# Recognition of a Nif11 domain/cupin domain protein by a nanobody

The target is a Nif11 domain/cupin domain protein from Peptoniphilaceae.

Target sequence: MDKLYNIFKNIRFSSEDEIEEKIYEDDGIKVIRTMSLDQVTGFYDQDELEIVFLLKGKAQIEYEDGRRLDLGEGDSLVIRPHEIHRVSWQEEAVWLCIFRK

Starting nanobody, numbered sequentially rather than by an antibody scheme: QVQLVESGGGLVQAGGSLRLSCAVSGRTSDIKGAGWFRQAPGKEREFVATIGWLPPYKLYADSVKGRFTISRDTAKNMVFLQMNSLKIEDTALYYCAVSLRGAGDRVTTEEFYNYWGQGTQVTVSS

Predicted complex (target, then binder):
Amino acid sequence: MDKLYNIFKNIRFSSEDEIEEKIYEDDGIKVIRTMSLDQVTGFYDQDELEIVFLLKGKAQIEYEDGRRLDLGEGDSLVIRPHEIHRVSWQEEAVWLCIFRK
Amino acid sequence: QVQLVESGGGLVQAGGSLRLSCAVSGRTSDIKGAGWFRQAPGKEREFVATIGWLPPYKLYADSVKGRFTISRDTAKNMVFLQMNSLKIEDTALYYCAVSLRGAGDRVTTEEFYNYWGQGTQVTVSS
Repeated sequence: MDKLYNIFKNIRFSSEDEIEEKIYEDDGIKVIRTMSLDQVTGFYDQDELEIVFLLKGKAQIEYEDGRRLDLGEGDSLVIRPHEIHRVSWQEEAVWLCIFRK
Repeated sequence: QVQLVESGGGLVQAGGSLRLSCAVSGRTSDIKGAGWFRQAPGKEREFVATIGWLPPYKLYADSVKGRFTISRDTAKNMVFLQMNSLKIEDTALYYCAVSLRGAGDRVTTEEFYNYWGQGTQVTVSS
């Protein structure tokens, strides 16, 4: 795999499912690009700490307690292990997602 | 092609525990997630739990939350369902399934999953 990656090249969306690409992974960290046309999720529970950056588009993260965060381009946040959350809506979103194992 | 073999089913008394295993073999590099579904006699097959790894996620049916835990052993290509506090209504044929699809709102639907096992029977007695 080439060492140079451009997170804004070859952006594409599917009406069926989100598109996830693995940028990097080792024993401690996983880095992915997620491209989402408009998909929402159920309330996910995950073992990993996640740092997300919304690089294009718009989205909203909803937590189990009802708290909602609207994200625009350049926004980032930390989702802690077992912090139950969902994407409640999004519009042509390009995410950089970093998971610490 | 991908093959799935479930194991760990059996007869257990209510309140007991079982651990189901799903061995995944074949061309596994494109698999992004796995799930468990179940079918009780005379009922439609229903969602139980799902786990993803690209991206990571877990999701459970309301009827099993707090009692069942889905997990994965990446090195061994194994998916597990730990079932605690079993109830008579948990009696069913349990299916493992895997998906090549990206995450979204369809992770609880059968059509999200591309490959299926033949199932393992769980029978909960009083």

All structures here are computed models, so every effect on binding is a prediction, not a measurement.

## The prolines of CDR2

The Pro56Asn mutant looks like a step backward in predicted binding. In the starting binder, Pro56 rests against target Glu48 and Phe99. With asparagine, the model finds no reliable placement for the binder. A flexible, polar residue may be a poor substitute for a ring that both restrains the loop and covers an aromatic surface.

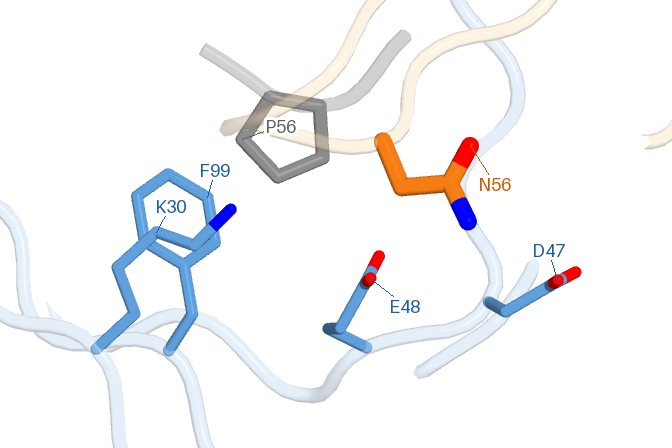
Pro56Asn, laid onto the earlier pose near target Lys30, Asp47, Glu48 and Phe99, with the old side chain gray, the new one orange and target residues blue. Throughout, dashed lines are the polar contacts of just the one model drawn; some don't hold up in repeat predictions, and the text doesn't count them.

Carrying Pro55Ala, the binder is predicted to bind far better than the baseline. Pro55 lies against target Glu20, whereas alanine meets target Phe99. Binder Leu54 gains a backbone hydrogen bond to target Lys30 and contact with Glu21, and binder Lys58 settles against target Asp45, although binder Trp53, Ala103 and Gly104 lose backbone hydrogen bonds. Removing the ring plausibly lets the loop reseat itself. This mutant becomes the baseline.

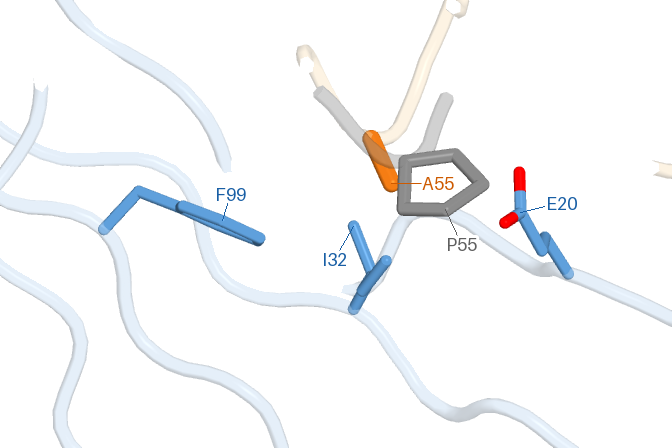
Pro55Ala with target Glu20, Ile32 and Phe99.

## CDR3 and the target loop from Gln39 to Tyr44

Bearing Gly52Leu+Asp105Thr+Thr108Trp+Phe112Tyr, the binder is expected to hold the target more strongly. Binder positions 52 and 108 previously make no lasting contact; now Leu52 meets target Tyr44, and Trp108 covers target Thr41 and Gly42. Asp105 only grazes target Val40, while threonine lies against both Gln39 and Val40. Binder Tyr112 gives up a faint contact with target Asp17. Broader coverage may explain the gain, but no replacement can be credited individually. All four are carried forward.

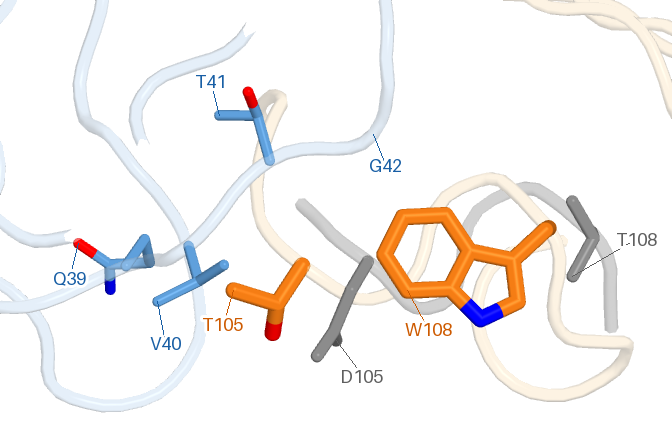
Asp105Thr and Thr108Trp with target Gln39, Val40, Thr41 and Gly42.

## The strand surface around target Ile32

The Trp53Tyr+Ala55Lys mutant looks about even with the baseline in predicted binding. Binder residue 53 bonds to target Lys30 through its backbone with either side chain. Where Ala55 touches only target Phe99, lysine extends across Ile32, Cys97 and Phe99, forms a salt bridge with Glu20 and hydrogen-bonds to Thr34. Binder Leu54 loses target Glu21. The richer contacts bring no net gain, and neither replacement is kept.

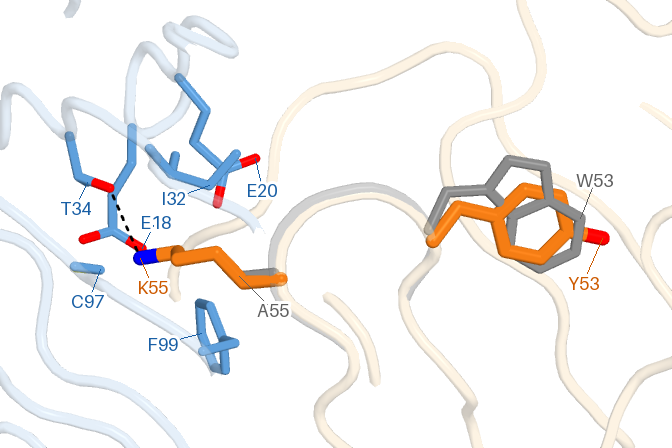
Trp53Tyr+Ala55Lys with target Glu18, Glu20, Ile32, Thr34, Cys97 and Phe99.

Carrying Ala55Lys alone, the binder has weaker predicted binding than the baseline. Lysine again reaches target Glu20 and Thr34, but other contacts give way: binder Trp53 loses its bond to target Lys30, Leu54 leaves target Glu21, and Arg101 stops packing against target Asp17. Binder Arg72 also approaches the like charge of target Lys30. In this setting, the distant costs appear to outweigh the new salt bridge.

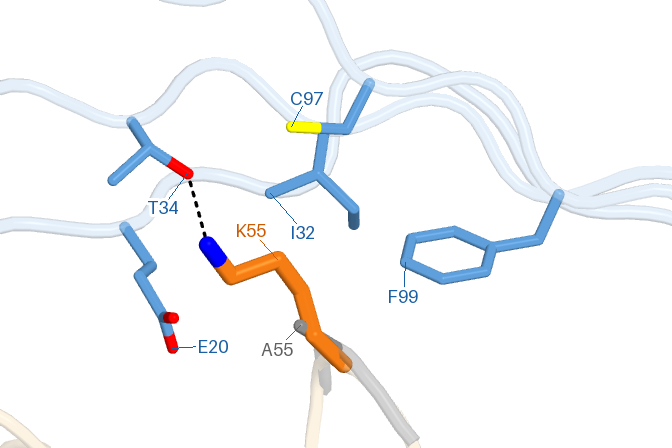
Ala55Lys with target Glu20, Ile32, Thr34, Cys97 and Phe99.

Bearing Leu54Trp+Lys58Arg+Leu59Val+Gly102Pro, the binder is predicted to bind far less strongly. In the baseline, Leu54 fits against target Glu20, Glu21, Lys22 and Ile32, Lys58 engages target Asp45 and Asp47, and Leu59 spans target Gly42 to Tyr44. Gly102 only skims target Asp17 and Glu18. No dependable model of the mutant complex emerges, so crowding by tryptophan and stiffening by proline remain possibilities only.

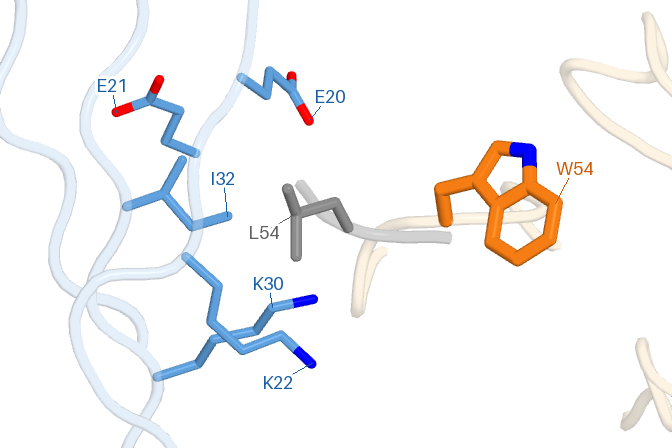
Leu54Trp with target Glu20, Glu21, Lys22, Lys30 and Ile32.

The Leu54Met+Lys58Tyr mutant looks like a setback for predicted affinity. Methionine preserves most of the leucine contacts but loses target Glu21. Tyrosine keeps the backbone bond to target Asp45, adds contact with Gln46 and hydrogen-bonds to Asp47 and His82, yet it cannot supply the lysine's salt bridge to Asp47. Binder Leu59 also lifts off target Gly42 and Phe43. The missing charge may matter, though this pair does not isolate it.

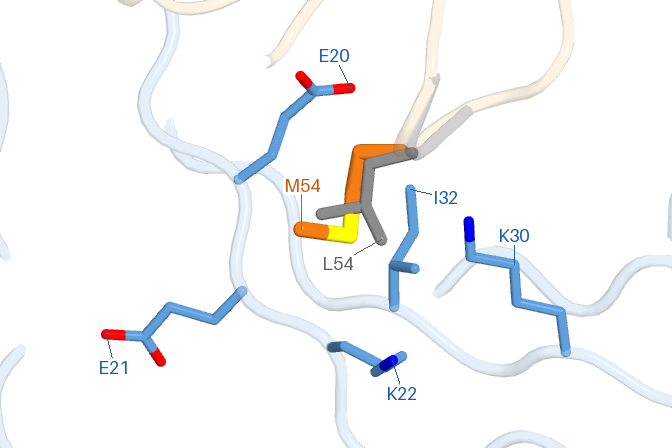
Leu54Met with target Glu20, Glu21, Lys22, Lys30 and Ile32.

## Target Phe99 and its acidic neighbors

Carrying Ala55Leu+Tyr57Arg+Ala103Ser+Tyr112His, the binder falls below the baseline in computed binding. Leucine spreads beyond target Phe99 to Glu20, Ile32, Thr34 and Cys97. Tyr57 lies against target Tyr44, Gln46, Glu50 and Phe99 and hydrogen-bonds to Glu50; arginine makes that bond a salt bridge but abandons Phe99. Ser103 trades a backbone pairing with target Glu18 for other bonds to Glu18 and Glu20, and binder residue 112 stays out of contact. Lost aromatic packing is one plausible cost among these changes.

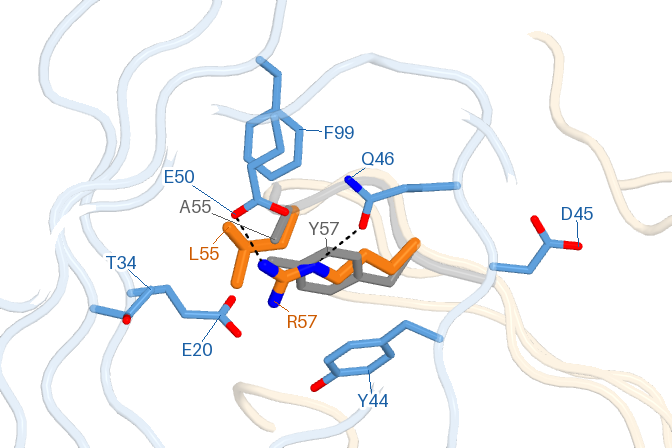
Ala55Leu and Tyr57Arg with target Glu20, Thr34, Tyr44, Gln46, Glu50 and Phe99.

Bearing the Ala55Val replacement, the binder is expected to bind less strongly. Valine adds target Glu20 and Ile32 to the existing Phe99 contact, but binder Lys58 no longer packs against target Asp45. Branching close to the backbone may displace the neighboring residues, so that touching more of the target at one position does not improve the whole fit.

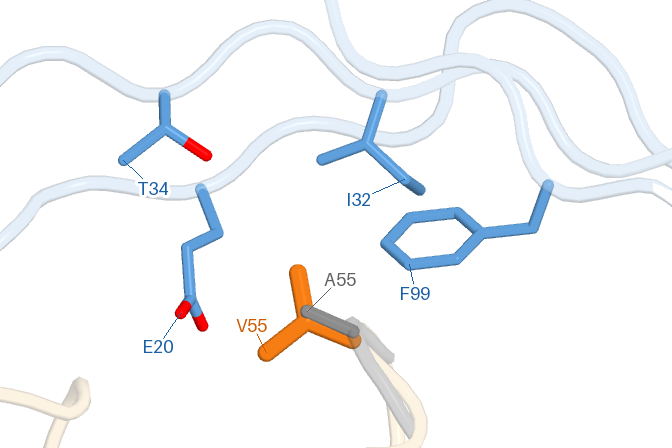
Ala55Val with target Glu20, Ile32, Thr34 and Phe99.

The Tyr57Arg+Thr105Tyr mutant looks like a large step backward in the predictions. Arginine retains target Tyr44 and Phe99 and pairs with Glu50, but loses Gln46. Tyr105 keeps target Gln39 while giving up Val40, and binder Lys58 again loses its packing on target Asp45. Both Arg57 mutants fare poorly despite a new salt bridge, which suggests that the flat tyrosine ring suits this site, although each carries other replacements.

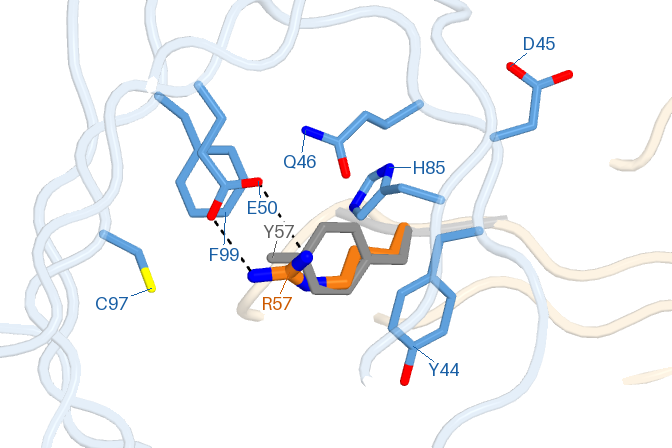
Tyr57Arg with target Tyr44, Asp45, Gln46, Glu50, His85, Cys97 and Phe99.

Carrying Pro56Leu+Arg101His, the binder is predicted to be weaker than the baseline. Leucine keeps the proline's contacts with target Glu48 and Phe99 and adds Lys30, but binder Leu54 withdraws from target Lys22 and Ile32, and Ala55 from target Phe99. His101 offers a hydrogen bond to target Asp17 in place of arginine's salt bridges to Glu16 and Asp17. Either the shifted CDR2 or the lost charge could be responsible.

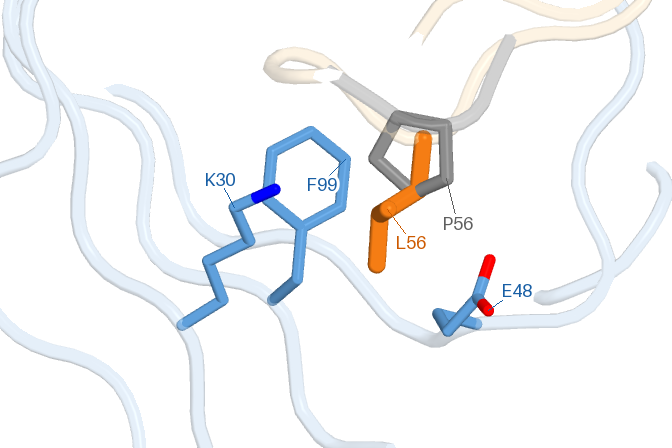
Pro56Leu with target Lys30, Glu48 and Phe99.

Bearing Pro56His, the binder is modeled as binding far less strongly. Histidine loses target Phe99 and merely brushes Lys30, Asp45 and Glu48. Binder Trp53 loses its bond to target Lys30, and Arg101 its salt bridge and packing with target Asp17. Taken with the asparagine and leucine mutants, this suggests that the compact, rigid Pro56 positions the binder well beyond its own contacts.

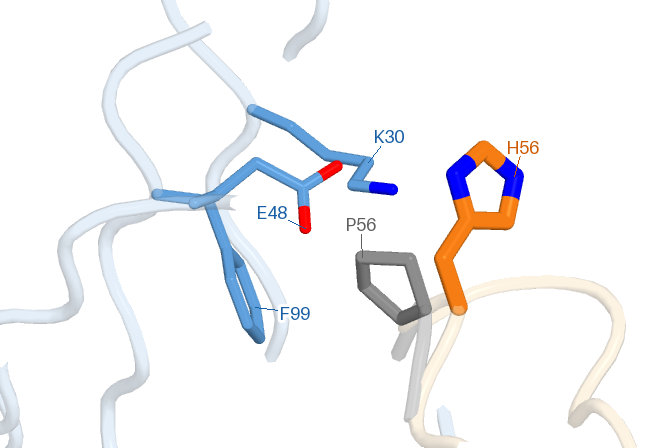
Pro56His with target Lys30, Glu48 and Phe99.

## Both loops along the target segment from Asp17 to Lys22

The Gly102Leu+Ala103Lys mutant looks like a loss in predicted affinity. Leucine reaches target Ile19, where glycine only skims Asp17 and Glu18. Lysine keeps the backbone pairing with target Glu18 and adds salt bridges to Glu18 and Glu20. However, binder Leu52 loses target Tyr44, and Arg101 its packing against target Asp17. Exposed salt bridges often yield little because their charges must shed water, and here they may not repay those losses.

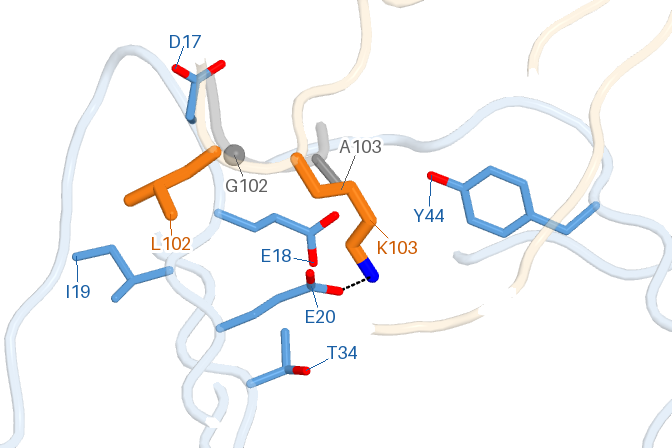
Gly102Leu+Ala103Lys with target Asp17, Glu18, Ile19, Glu20, Thr34 and Tyr44.

Carrying Leu54Tyr+Leu59Asp+Thr105Lys+Trp108Tyr, the binder drops far below the baseline in predicted binding. The replacements affect Leu54 on the target's strands as well as Leu59, Thr105 and Trp108, which together cover target Gln39 to Tyr44. The mutant cannot be placed on the target with confidence. Putting aspartate at a packing position near an acidic surface could be unfavorable, but there are no new contacts from which to judge.

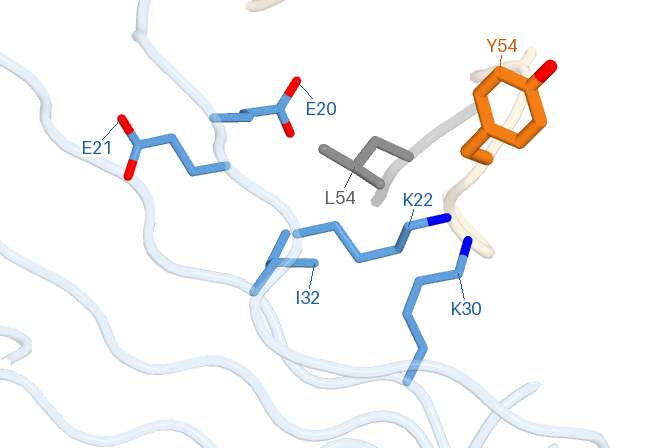
Leu54Tyr, laid onto the earlier pose, with target Glu20, Glu21, Lys22, Lys30 and Ile32.

Bearing Ala55Lys+Val107Ala, the binder is predicted to bind more strongly. Lysine again extends the lone Phe99 contact to target Ile32 and Cys97, with a salt bridge to Glu20 and a hydrogen bond to Thr34. Val107 only grazes target Tyr44, and alanine makes no lasting contact. Binder Ala103 now nestles against target Glu18 and Glu20 and bonds through its backbone to Asp17, while binder Leu52, Leu54 and Arg101 each give up some packing.

Since Ala55Lys alone is unfavorable on the same baseline, Val107Ala makes the difference in this setting, perhaps by letting CDR3 settle alongside the lysine. Its effect without Lys55 is untested. The pair is carried forward as the new baseline.

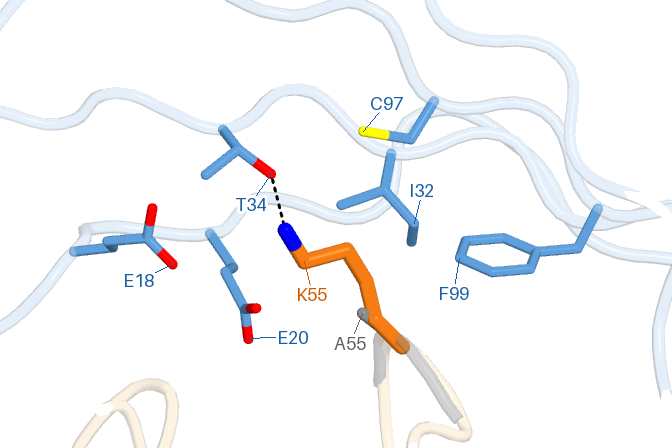
Ala55Lys with target Glu18, Glu20, Ile32, Thr34, Cys97 and Phe99.

## Contacts along the target loop from Gln39 to Glu48

The Lys58Asn mutant looks like a major step backward in computed binding. Asparagine preserves the backbone hydrogen bond and packing with target Asp45 but loses the salt bridge to Asp47. Because nothing else is seen to change, this is good evidence that the long, positive side chain matters here, in keeping with the earlier Tyr58 mutant.

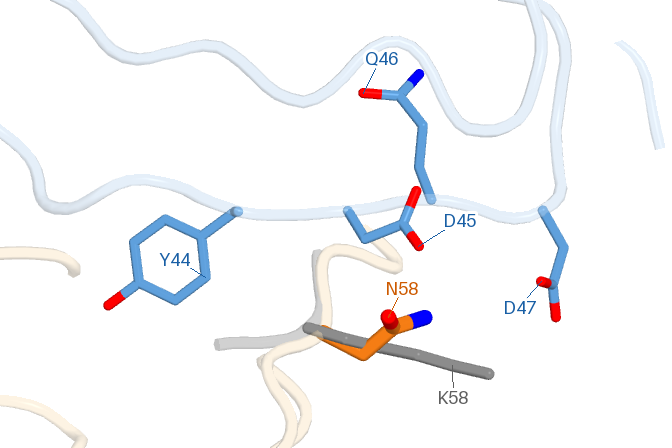
Lys58Asn with target Tyr44, Asp45, Gln46 and Asp47.

Carrying Thr105Glu, the binder is expected to be weaker than the baseline. By this stage, Thr105 hydrogen-bonds to target Asp17 through both backbone and side chain and lies against Glu18, Gln39 and Thr41. Glutamate exchanges all this for contact with target Val40 and a salt bridge to Arg86. Binder Ala103 and Lys58 also lose contacts. Repulsion from target Asp17 and Glu18 may push the loop away.

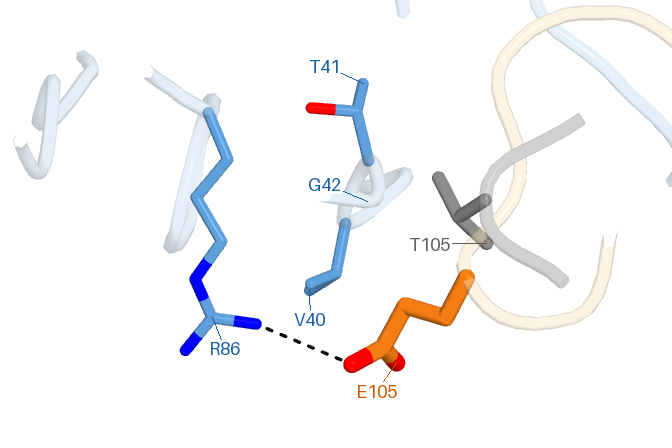
Thr105Glu with target Val40, Thr41, Gly42 and Arg86, the old binder laid onto the new pose.

Bearing Pro56Glu+Tyr57Ser+Leu59Phe+Gly102Ser, the binder is predicted to bind far less strongly. The mutant removes the Pro56 and Tyr57 rings from target Phe99, enlarges the residue over target Gly42 and Phe43, and adds a side chain near target Asp17. No credible pose results. An acid introduced beside target Glu48 and the loss of both rings are plausible causes, but they cannot be separated.

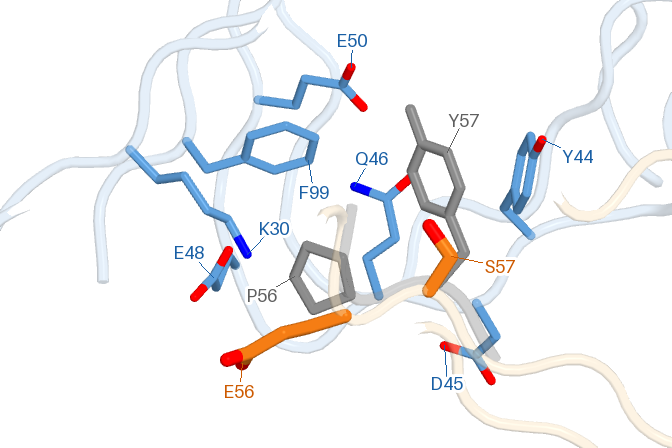
Pro56Glu and Tyr57Ser with target Lys30, Tyr44, Gln46, Glu48, Glu50 and Phe99.

## What the target asks of a binder

The best design is the baseline reached with Ala55Lys+Val107Ala. Relative to the start, it carries Gly52Leu+Pro55Lys+Asp105Thr+Val107Ala+Thr108Trp+Phe112Tyr. Its predicted binding is far better, and its interface is modeled with confidence.

Final sequence: QVQLVESGGGLVQAGGSLRLSCAVSGRTSDIKGAGWFRQAPGKEREFVATILWLKPYKLYADSVKGRFTISRDTAKNMVFLQMNSLKIEDTALYYCAVSLRGAGTRAWTEEYYNYWGQGTQVTVSS

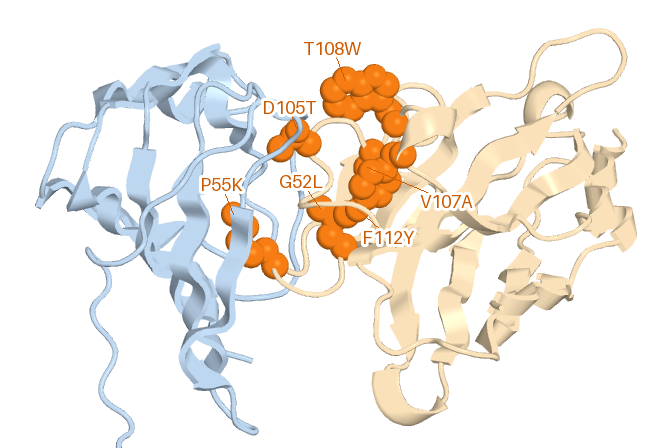
The final complex, with the target pale blue, the binder pale orange and the side chains that differ from the start as orange spheres.

The predictions favor an interface carried mainly by CDR2. Binder Trp53 and Leu54 hold target Lys30 through their backbones, and Leu54 packs against target Glu20, Lys22 and Ile32. Position 55 does well with alanine, and better with lysine reaching target Glu20 and Thr34 when Ala107 accompanies it. Target Phe99 favors the rigid Pro56 and aromatic Tyr57, whose hydroxyl suits target Glu50. Lys58 supplies the positive charge for target Asp47, and Leu59 covers target Gly42 and Phe43. Framework Lys65 adds a salt bridge to target Glu64, though its importance is untested.

In CDR3, the predictions favor small, uncharged residues at binder positions 103 to 105, where backbone groups and the threonine hydroxyl can bond to target Asp17. Leu52, Trp108 and Tyr112 arrive as part of a favorable group, but none is among the final design's main contacts.

The predictions argue against replacing Pro56, removing the charge at 58, or placing valine at 55 or glutamate at 105. Aromatics at 54 and arginine at 57 also look unpromising, although they appear only in combinations. Even on this acidic surface, a new salt bridge is favored only when the rest of the binder can still fit around it.